# Recognition of a thiol:disulfide interchange protein by a nanobody

The nanobody covers a surface of loops and helices around the Cys-Pro-His-Cys motif of its target, a thiol:disulfide interchange protein. Aromatic and aliphatic side chains lie there beside backbone groups available for hydrogen bonding. All structures and binding outcomes described here are computed, not measured.

Target: MLKSAIKRFSQLLVLMMVSTLALAAESYQEGTHYIRLSKPVPVSVPGKIEVAELFWYGCPHCFEFEPYVESWSKNLPDDVNFERVPATFSKLWQTHAGAFYAAAALGIGDKLHGDFFNRIHRNNEKLADVDSLAKFFANYGVTEDEAKKALKSFGVKSRVQQAGARIRGYQALGVPGLVINGKYRIDTGMAGSWTNMLKIAEYLVEQERNAVK

Starting nanobody: QVQLVESGGGLVQPGGSLRLSCAASGFSFSGGFVESMGWFRQAPGQGLEAVAAIELFGGKTYYADSVKGRFTISRDNSKNTLYLQMNSLRAEDTAVYYCAAKGYDPDEPGSAKYYWGQGTLVTVSS

In silico complex, binder last:
Amino acid sequence: MLKSAIKRFSQLLVLMMVSTLALAAESYQEGTHYIRLSKPVPVSVPGKIEVAELFWYGCPHCFEFEPYVESWSKNLPDDVNFERVPATFSKLWQTHAGAFYAAAALGIGDKLHGDFFNRIHRNNEKLADVDSLAKFFANYGVTEDEAKKALKSFGVKSRVQQAGARIRGYQALGVPGLVINGKYRIDTGMAGSWTNMLKIAEYLVEQERNAVK
Amino acid sequence: QVQLVESGGGLVQPGGSLRLSCAASGFSFSGGFVESMGWFRQAPGQGLEAVAAIELFGGKTYYADSVKGRFTISRDNSKNTLYLQMNSLRAEDTAVYYCAAKGYDPDEPGSAKYYWGQGTLVTVSS
């Protein structure tokens, strides 16, 4: 009787403390739902909490995740910087990363990002060379020649090399993934669902926001 | 480079138990590269038979009717290892058992690729 009442009272106290913390952020655990990187990777925009999406246009899971993360990223608070980081694990992936940065340099990246996935996953296109990429880009208000120049530019090659360094710093071995403030990586296998990927990201963003205080 | 290495095969009596392991390298179970993993087997003179599979995203499992209730597939993400617990073994379970992974093809956008181990022999005999 007394031991049972003490257990219920202790559970209520733990619930109250967890409920107070849960009202601030949902409880997720390091090593279970996300990992801490051994060395933090600097953020791109000082003063903002960074959420980096690791992706490859050829990845079926990245294609499935795209509508979730796209919708979610549009509603982020002003203190969060959302950034896409293309993975560069092979020559082919480096070509697609170059296309991502070339489209950004031409001001057409946001317009074609979803269609890039659609062409690969719905239309069985590879988009794996300069000529096919330039033809694709030409649907978005640039000439094929302008697209080829951007795709071959030193600036784009430099951005691809920088992306490679970031991916190595994140210790990523696959995609898709989310990295919070260069400190925490959320992998699909740890999250268990697309919705959980985003919930864990929100939790970590809130933890980072509160740590500044 | 993806590599799958099976272990734990051997000789066991009918009704016995055995646990197979598949150590994976070149990718992380949690990293999203591999969608699902499984065990296949090939008895002498027979084709490949799917035994059990697990989706790495969400953990859903599948079993052949011939092994349901006797075999359990599982994994340990921290060890990057897939397991097959085989209980109540029968003579017809004698086969070479292969670990397989279904992941995206890093060289063919939008496509899947299968990766295979070299196999481990399980003999169920008196």
């Amino acid at each position: 009787m007394l031991k049972s009442a003490i257990k219920r009272f202790s559970q209520l106290l733990v619930l109250m403390m967890v409920s107070t913390l849960a009202l601030a952020a949902e409880s997720y655990q390091e090593g279970t739902h996300y990992i801490r990187l051994s060395k933090p990777v600097p953020v791109s925009v000082p003063g903002k909490i960074e959420v980096a999406e690791l992706f490859w246009y050829g990845c079926p899971h990245c294609f499935e995740f795209e509508p979730y993360v796209e919708s979610w990223s549009k509603n982020l608070p002003d203190d969060v910087n959302f950034e896409r980081v293309p993975a560069t694990f092979s020559k082919l992936w480096q070509t697609h990363a170059g296309a991502f940065y070339a489209a950004a340099a031409l001001g057409i990246g946001d317009k074609l990002h979803g269609d890039f996935f659609n062409r690969i996953h719905r239309n069985n296109e590879k988009l794996a060379d300069v000529d096919s990429l330039a033809k694709f880009f030409a649907n978005y208000g640039v000439t094929e020649d302008e697209a080829k120049k951007a795709l071959k530019s030193f600036g784009v090659k430099s951005r691809v090399q920088q992306a490679g360094a970031r991916i190595r710093g994140y210790q990523a071995l696959g995609v898709p993934g989310l990295v919070i403030n260069g400190k925490y990586r959320i992998d699909t296998g740890m999250a268990g669902s697309w919705t959980n990927m985003l919930k864990i990201a929100e939790y970590l963003v809130e933890q980072e926001r509160n740590a500044v205080k | 480079q993806v590599q799958l290495v099976e272990s734990g095969g051997g000789l066991v009596q009918p009704g016995g138990s055995l646990r197979l392991s598949c150590a994976a390298s070149g990718f992380s179970f949690s990293g999203g590269f591999v969608e699902s993993m499984g065990w296949f087997r090939q008895a002498p003179g027979q084709g490949l038979e799917a035994v059990a599979a697990i989706e790495l995203f969400g953990g859903k499992t599948y079993y052949a009717d011939s092994v349901k209730g006797r075999f359990t597939i599982s994994r340990d993400n921290s060890k990057n290892t897939l397991y097959l617990q085989m209980n109540s073994l029968r003579a017809e379970d004698t086969a070479v058992y292969y670990c397989a992974a279904k992941g995206y093809d890093p060289d063919e956008p939008g496509s899947a690729k299968y990766y295979w181990g070299q196999g481990t022999l399980v003999t169920v005999s008196s």

Numbering is sequential along each chain. Initially, the binder's CDR1 loop makes backbone hydrogen bonds through Ser30, Gly31 and Gly32, CDR2 contributes Phe57, and CDR3 presents Tyr104, Pro106, Glu108, Pro109 and Gly110. Each variant is made from the parent, the best binder so far, and compared with it.

1. Introduced into the parent, G32H/P109M produces a large loss in predicted binding. In the parent, the Gly32 backbone hydrogen-bonds to target Thr188, and Pro109 nestles among target Trp56, Leu92, His96 and Ile120. The variant cannot be placed reliably on the target. Either larger side chain might crowd its site, but their effects cannot be separated.

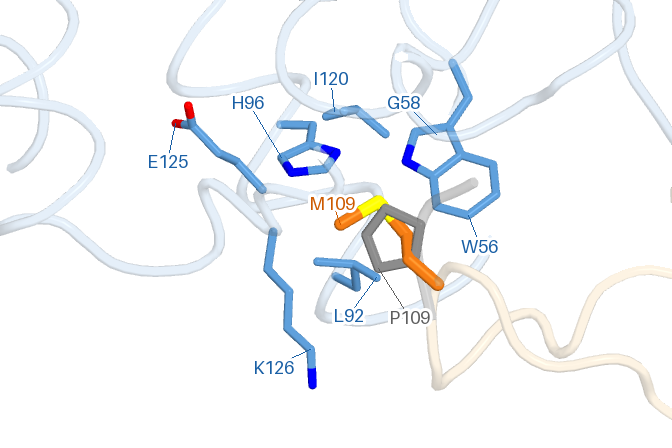
P109M beside target Trp56, Leu92, His96 and Ile120, with the old side chain gray, the new one orange and target residues blue. These views use one predicted model apiece and draw its polar contacts as dashes; a bond that most other predictions lack is treated as absent in the text.

2. The Y104K variant's affinity is predicted to sink far below the parent's. Binder Tyr104 lies against target Trp56, Cys59, Pro60, Trp93 and Val175, and hydrogen-bonds to that valine's backbone. With lysine, no dependable complex emerges. A charged amine probably fits poorly in such nonpolar surroundings.

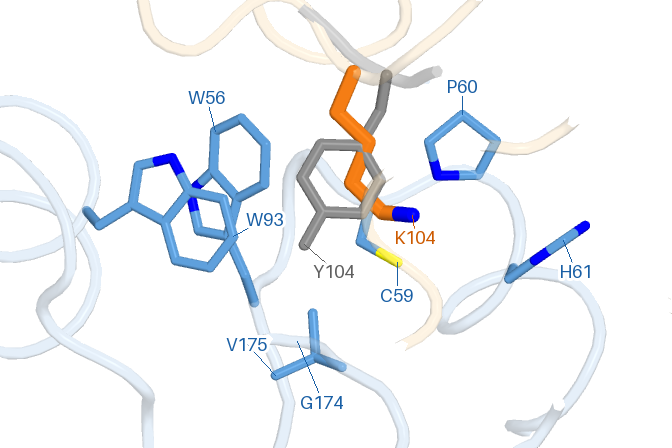
Y104K with target Trp56, Cys59, Pro60, Trp93 and Val175.

3. With G31H/P109E, computed binding comes out much weaker than the parent's. The binding mode becomes uncertain, so neither the parent's Gly31 backbone bond to target Val175 nor its Pro109 packing can be followed into the variant. Added bulk at 31 or a buried carboxylate at 109 could be responsible.

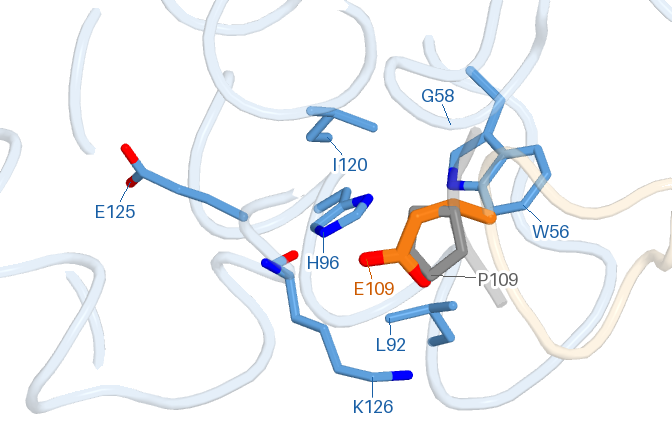
P109E with target Trp56, Leu92, His96 and Ile120.

4. P109S produces a large loss in predicted binding. The proline's contacts with target Trp56, Leu92, His96 and Ile120 give way to a poorly defined complex. Serine is small, so crowding is an unlikely cause. The site more plausibly needs proline's nonpolar ring, its restraint of the loop, or both.

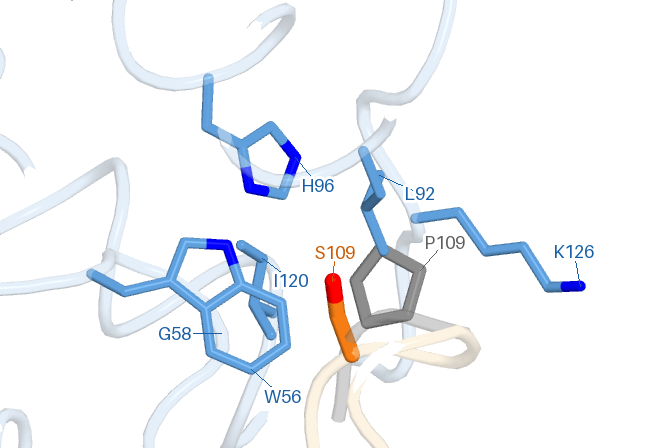
P109S with target Trp56, Leu92, His96 and Ile120.

5. The G32Y/F57Y variant's modelled affinity falls far below the parent's. In the parent, Gly32 bonds to target Thr188, and Phe57 rests on target Thr188, Gly192, Ser193 and Trp194. The variant has no trustworthy placement. A ring replacing glycine may distort CDR1, although the new hydroxyl at 57 could also contribute.

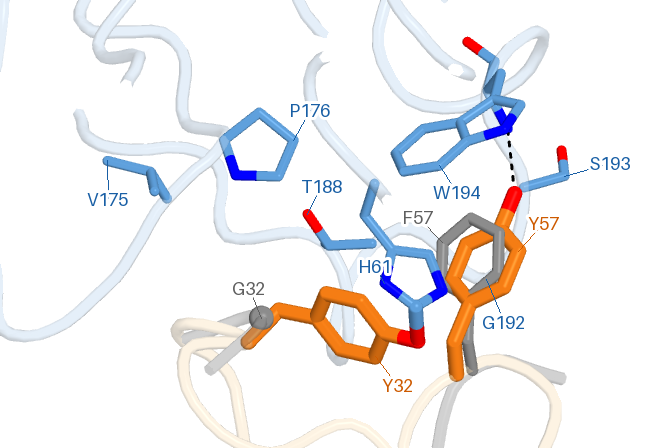
G32Y/F57Y with target His61, Val175, Thr188 and Trp194.

6. With F57M/P106F, predicted binding comes out stronger, and this variant becomes the parent. Binder Met57 covers the same target residues as phenylalanine did, perhaps fitting them more closely with its flexible chain. Binder Phe106 keeps proline's packing against target Trp93, though here without the backbone hydrogen bond. Elsewhere, binder Ser28 meets target Leu173, and binder Gly58 gains a backbone bond with target Gly192. Neither change can be credited alone.

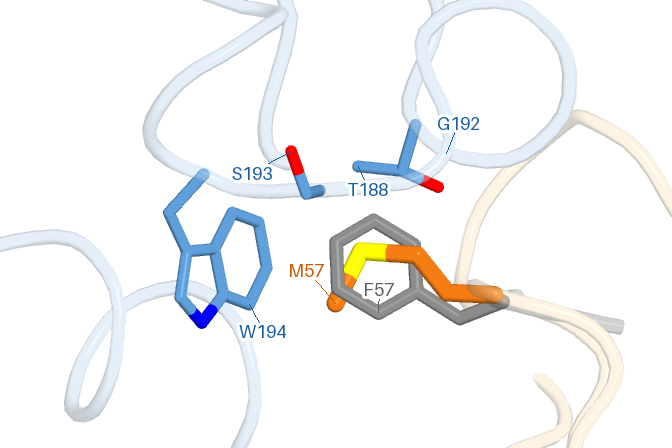
F57M with target Thr188, Gly192, Ser193 and Trp194.

7. Introduced into this parent, E108M/P109H produces a large loss in computed binding. It removes both the Glu108 salt bridge to target Lys126 and the proline ring, which now also touches that lysine. The complex is too uncertain to show new contacts. Given variant 4, losing proline may be explanation enough.

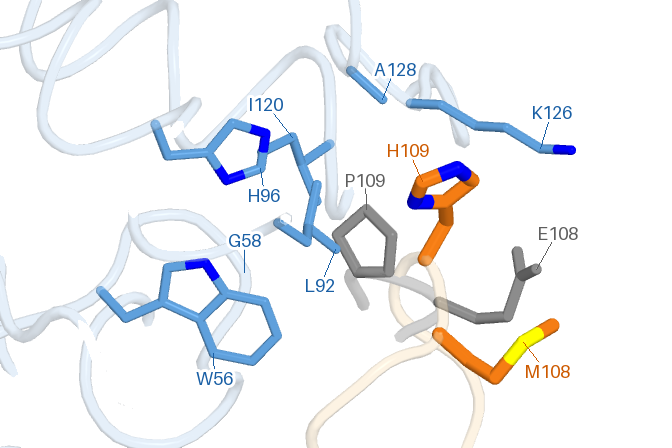
E108M/P109H with target Trp56, His96, Ile120 and Lys126.

8. The S30H/F33L variant's affinity is expected to drop below the parent's. Binder His30 keeps serine's backbone bond to target Gly189, adds a hydrogen bond to target Asp187, and leans on target Gly189 and Met190. Binder Leu33 meets target Gly174, whereas Phe33 only grazed target Val175. Binder Tyr104 gains a bond to the target's His61 backbone, but binder Ser28 leaves target Leu173. These contacts, mostly gains, do not readily explain the decline.

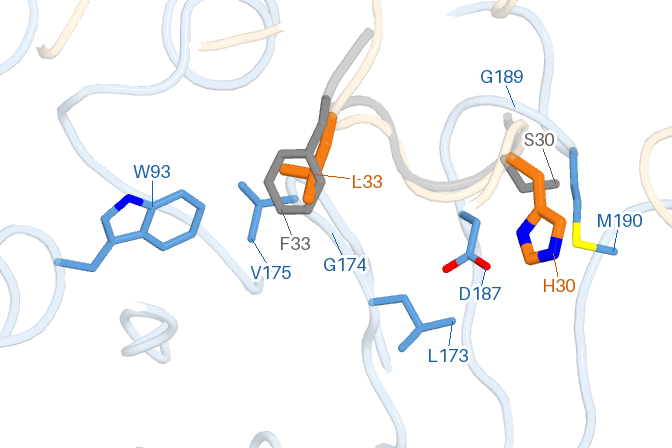
S30H/F33L with target Gly174, Val175, Asp187, Gly189 and Met190.

9. With G31D, modelled binding comes out weaker than the parent's. Glycine's backbone bond to target Val175 disappears, and aspartate merely brushes target residues 173–175, Asp187 and Thr188. Binder Ser30 gains packing against target Gly189, while binder Ser28 loses target Leu173. A charged side chain may keep CDR1 from seating closely.

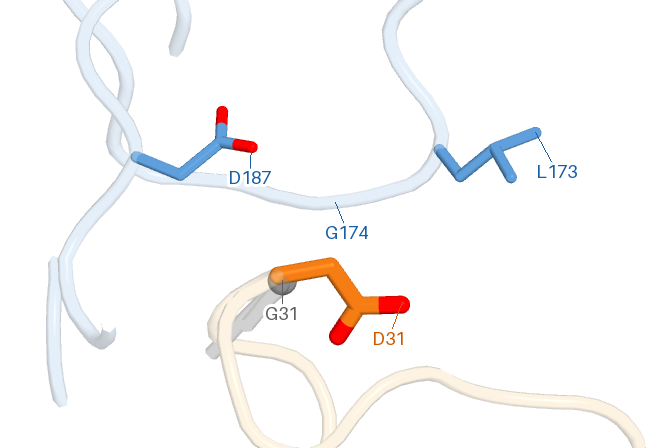
G31D with target Leu173, Gly174 and Asp187.

10. P109L produces a large loss in predicted binding. Leucine's chemistry should suit the pocket that proline occupies beside target Trp56, Leu92 and Ile120, yet no reliable complex results. Together with the serine variant, this suggests that proline's compact shape or rigidity matters beyond its hydrophobicity.

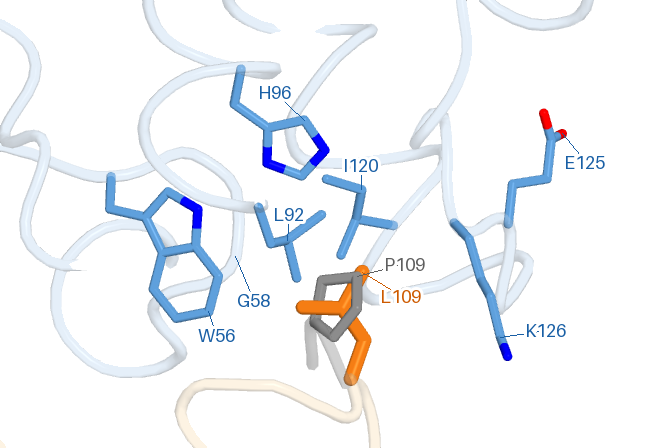
P109L with target Trp56, Leu92, His96 and Ile120.

11. The Y104V variant's computed affinity rises above the parent's, and the change is carried forward. In the parent, Tyr104 packs only against target Cys59 and Pro60, without its original hydrogen bond. Valine instead meets target Trp56, and binder Phe33 gains contact with target Leu173. Set against lysine in variant 2, this suggests that nonpolar character matters more here than an aromatic ring.

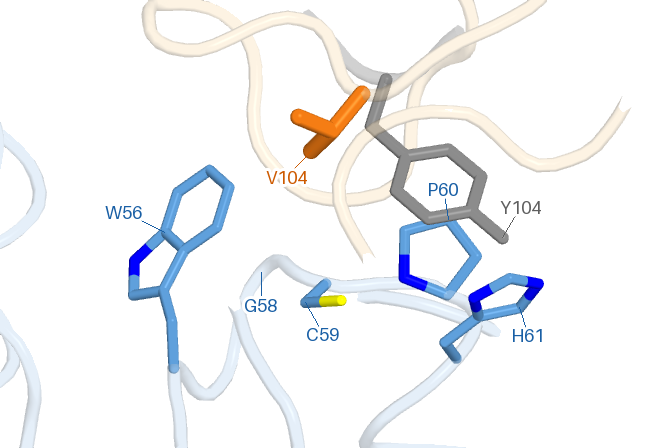
Y104V with target Trp56, Cys59 and Pro60.

12. With G31D/L56G, predicted binding comes out much weaker than the new parent's. Binder Asp31 retains the backbone bond that glycine now makes to target Thr188 and presses on target Leu173 and Gly174, but it lies near target Asp187, where repulsion is likely. Binder Ser28 again loses target Leu173. Binder residue 56 only skims target Gly189 before and after, although glycine there might loosen CDR2.

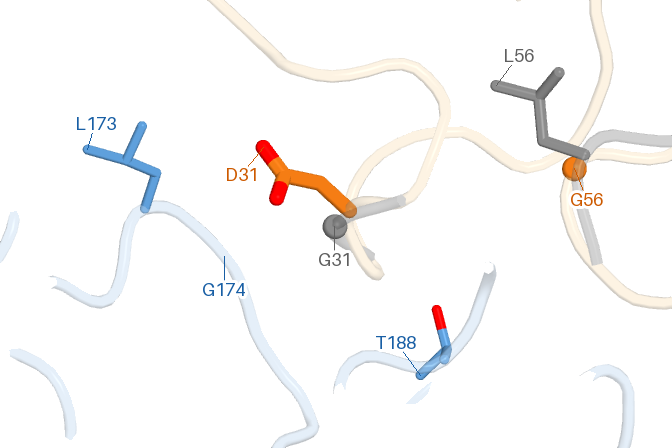
G31D/L56G with target Leu173, Gly174 and Thr188.

13. Introduced into the parent, G31D/A112S produces a large loss in modelled binding. Binder residue 31 trades its backbone bond with target Thr188 for one with target Val175 and contacts target Leu173, which binder Ser28 loses. Neither alanine nor serine at 112 makes lasting contact with the target. All three Asp31 variants thus lose the Ser28 contact, suggesting a shifted CDR1, though an indirect effect of A112S remains possible.

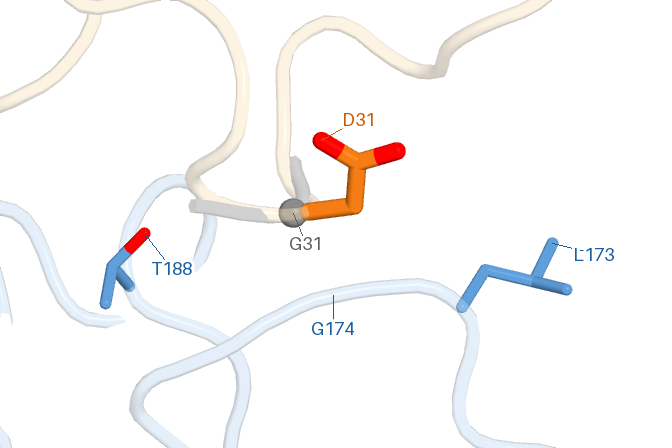
G31D with target Leu173, Gly174 and Thr188.

14. The E35Y/E108D variant's predicted affinity climbs above the parent's, and both changes are kept. Binder Tyr35 spans target Pro60 and His61, where glutamate reached only the histidine. The shorter Asp108 preserves the salt bridge to target Lys126, while binder Gly32 loses a backbone bond to target His61. Broader ring packing could explain the gain, but neither change is tested alone.

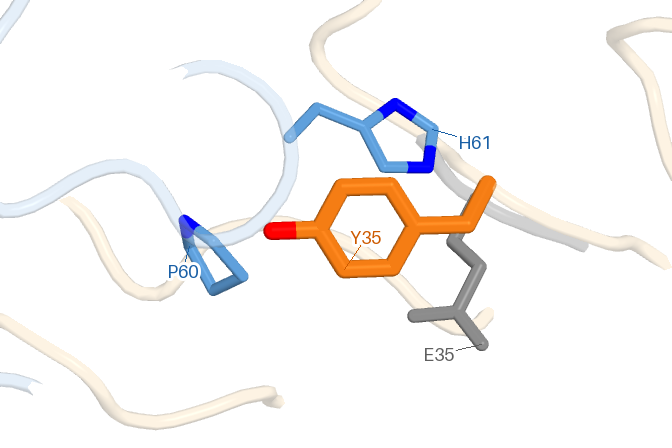
E35Y with target Pro60 and His61.

15. With E55D/M57F, computed binding comes out weaker than the parent's. Binder Phe57 touches target Thr188, Gly192, Ser193 and Trp194, as methionine does, and neither acid at 55 steadily engages the target. The contacts leave the loss unexplained. A preference for methionine would agree with variant 6, but both comparisons include a second change.

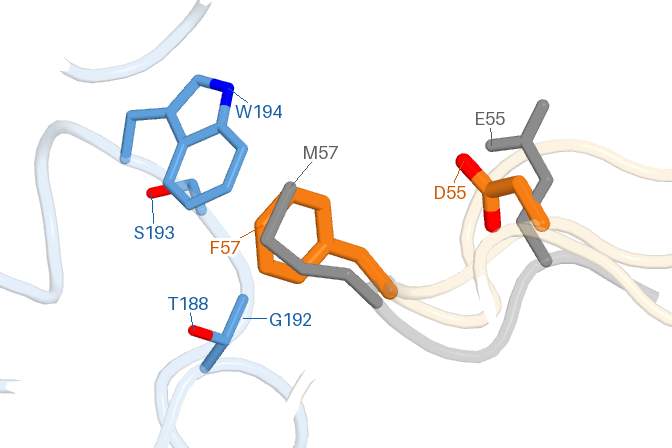
E55D/M57F with target Thr188, Gly192, Ser193 and Trp194.

The best design overall is variant 14, which carries E35Y/F57M/Y104V/P106F/E108D. Its interface is modelled with confidence, and its predicted binding is far stronger than the starting nanobody's.

Final nanobody: QVQLVESGGGLVQPGGSLRLSCAASGFSFSGGFVYSMGWFRQAPGQGLEAVAAIELMGGKTYYADSVKGRFTISRDNSKNTLYLQMNSLRAEDTAVYYCAAKGVDFDDPGSAKYYWGQGTLVTVSS

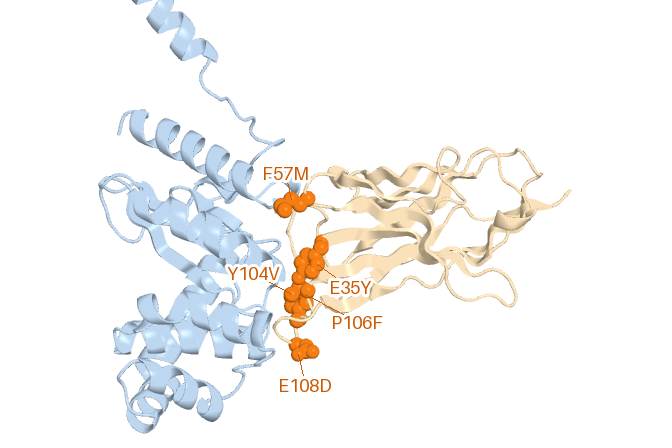
The final complex, with the target pale blue, the binder pale orange and side chains that differ from the start as orange spheres.

Against this target, the predictions favor a CDR3 with proline at 109, seated among target Trp56, Leu92, His96 and Ile120. In the best design it is flanked by an acid at 108, paired with target Lys126, and by Gly110, bonded to the backbone of target Gly58. They also favor nonpolar or aromatic binder side chains across the rest of the site: Val104 on target Trp56, Phe106 and Phe33 on target Phe89 and Trp93, Tyr35 on target Pro60 and His61, and Met57 beside target Trp194. Of these, only valine is supported by a single change. CDR1 fares best with small residues at 30–32, making backbone bonds to target Gly189 and Val175, and with Ser28 against target Leu173. The predictions argue against replacing binder Pro109, placing lysine at 104 or aspartate at 31, and, less certainly, adding bulk at 31 or 32.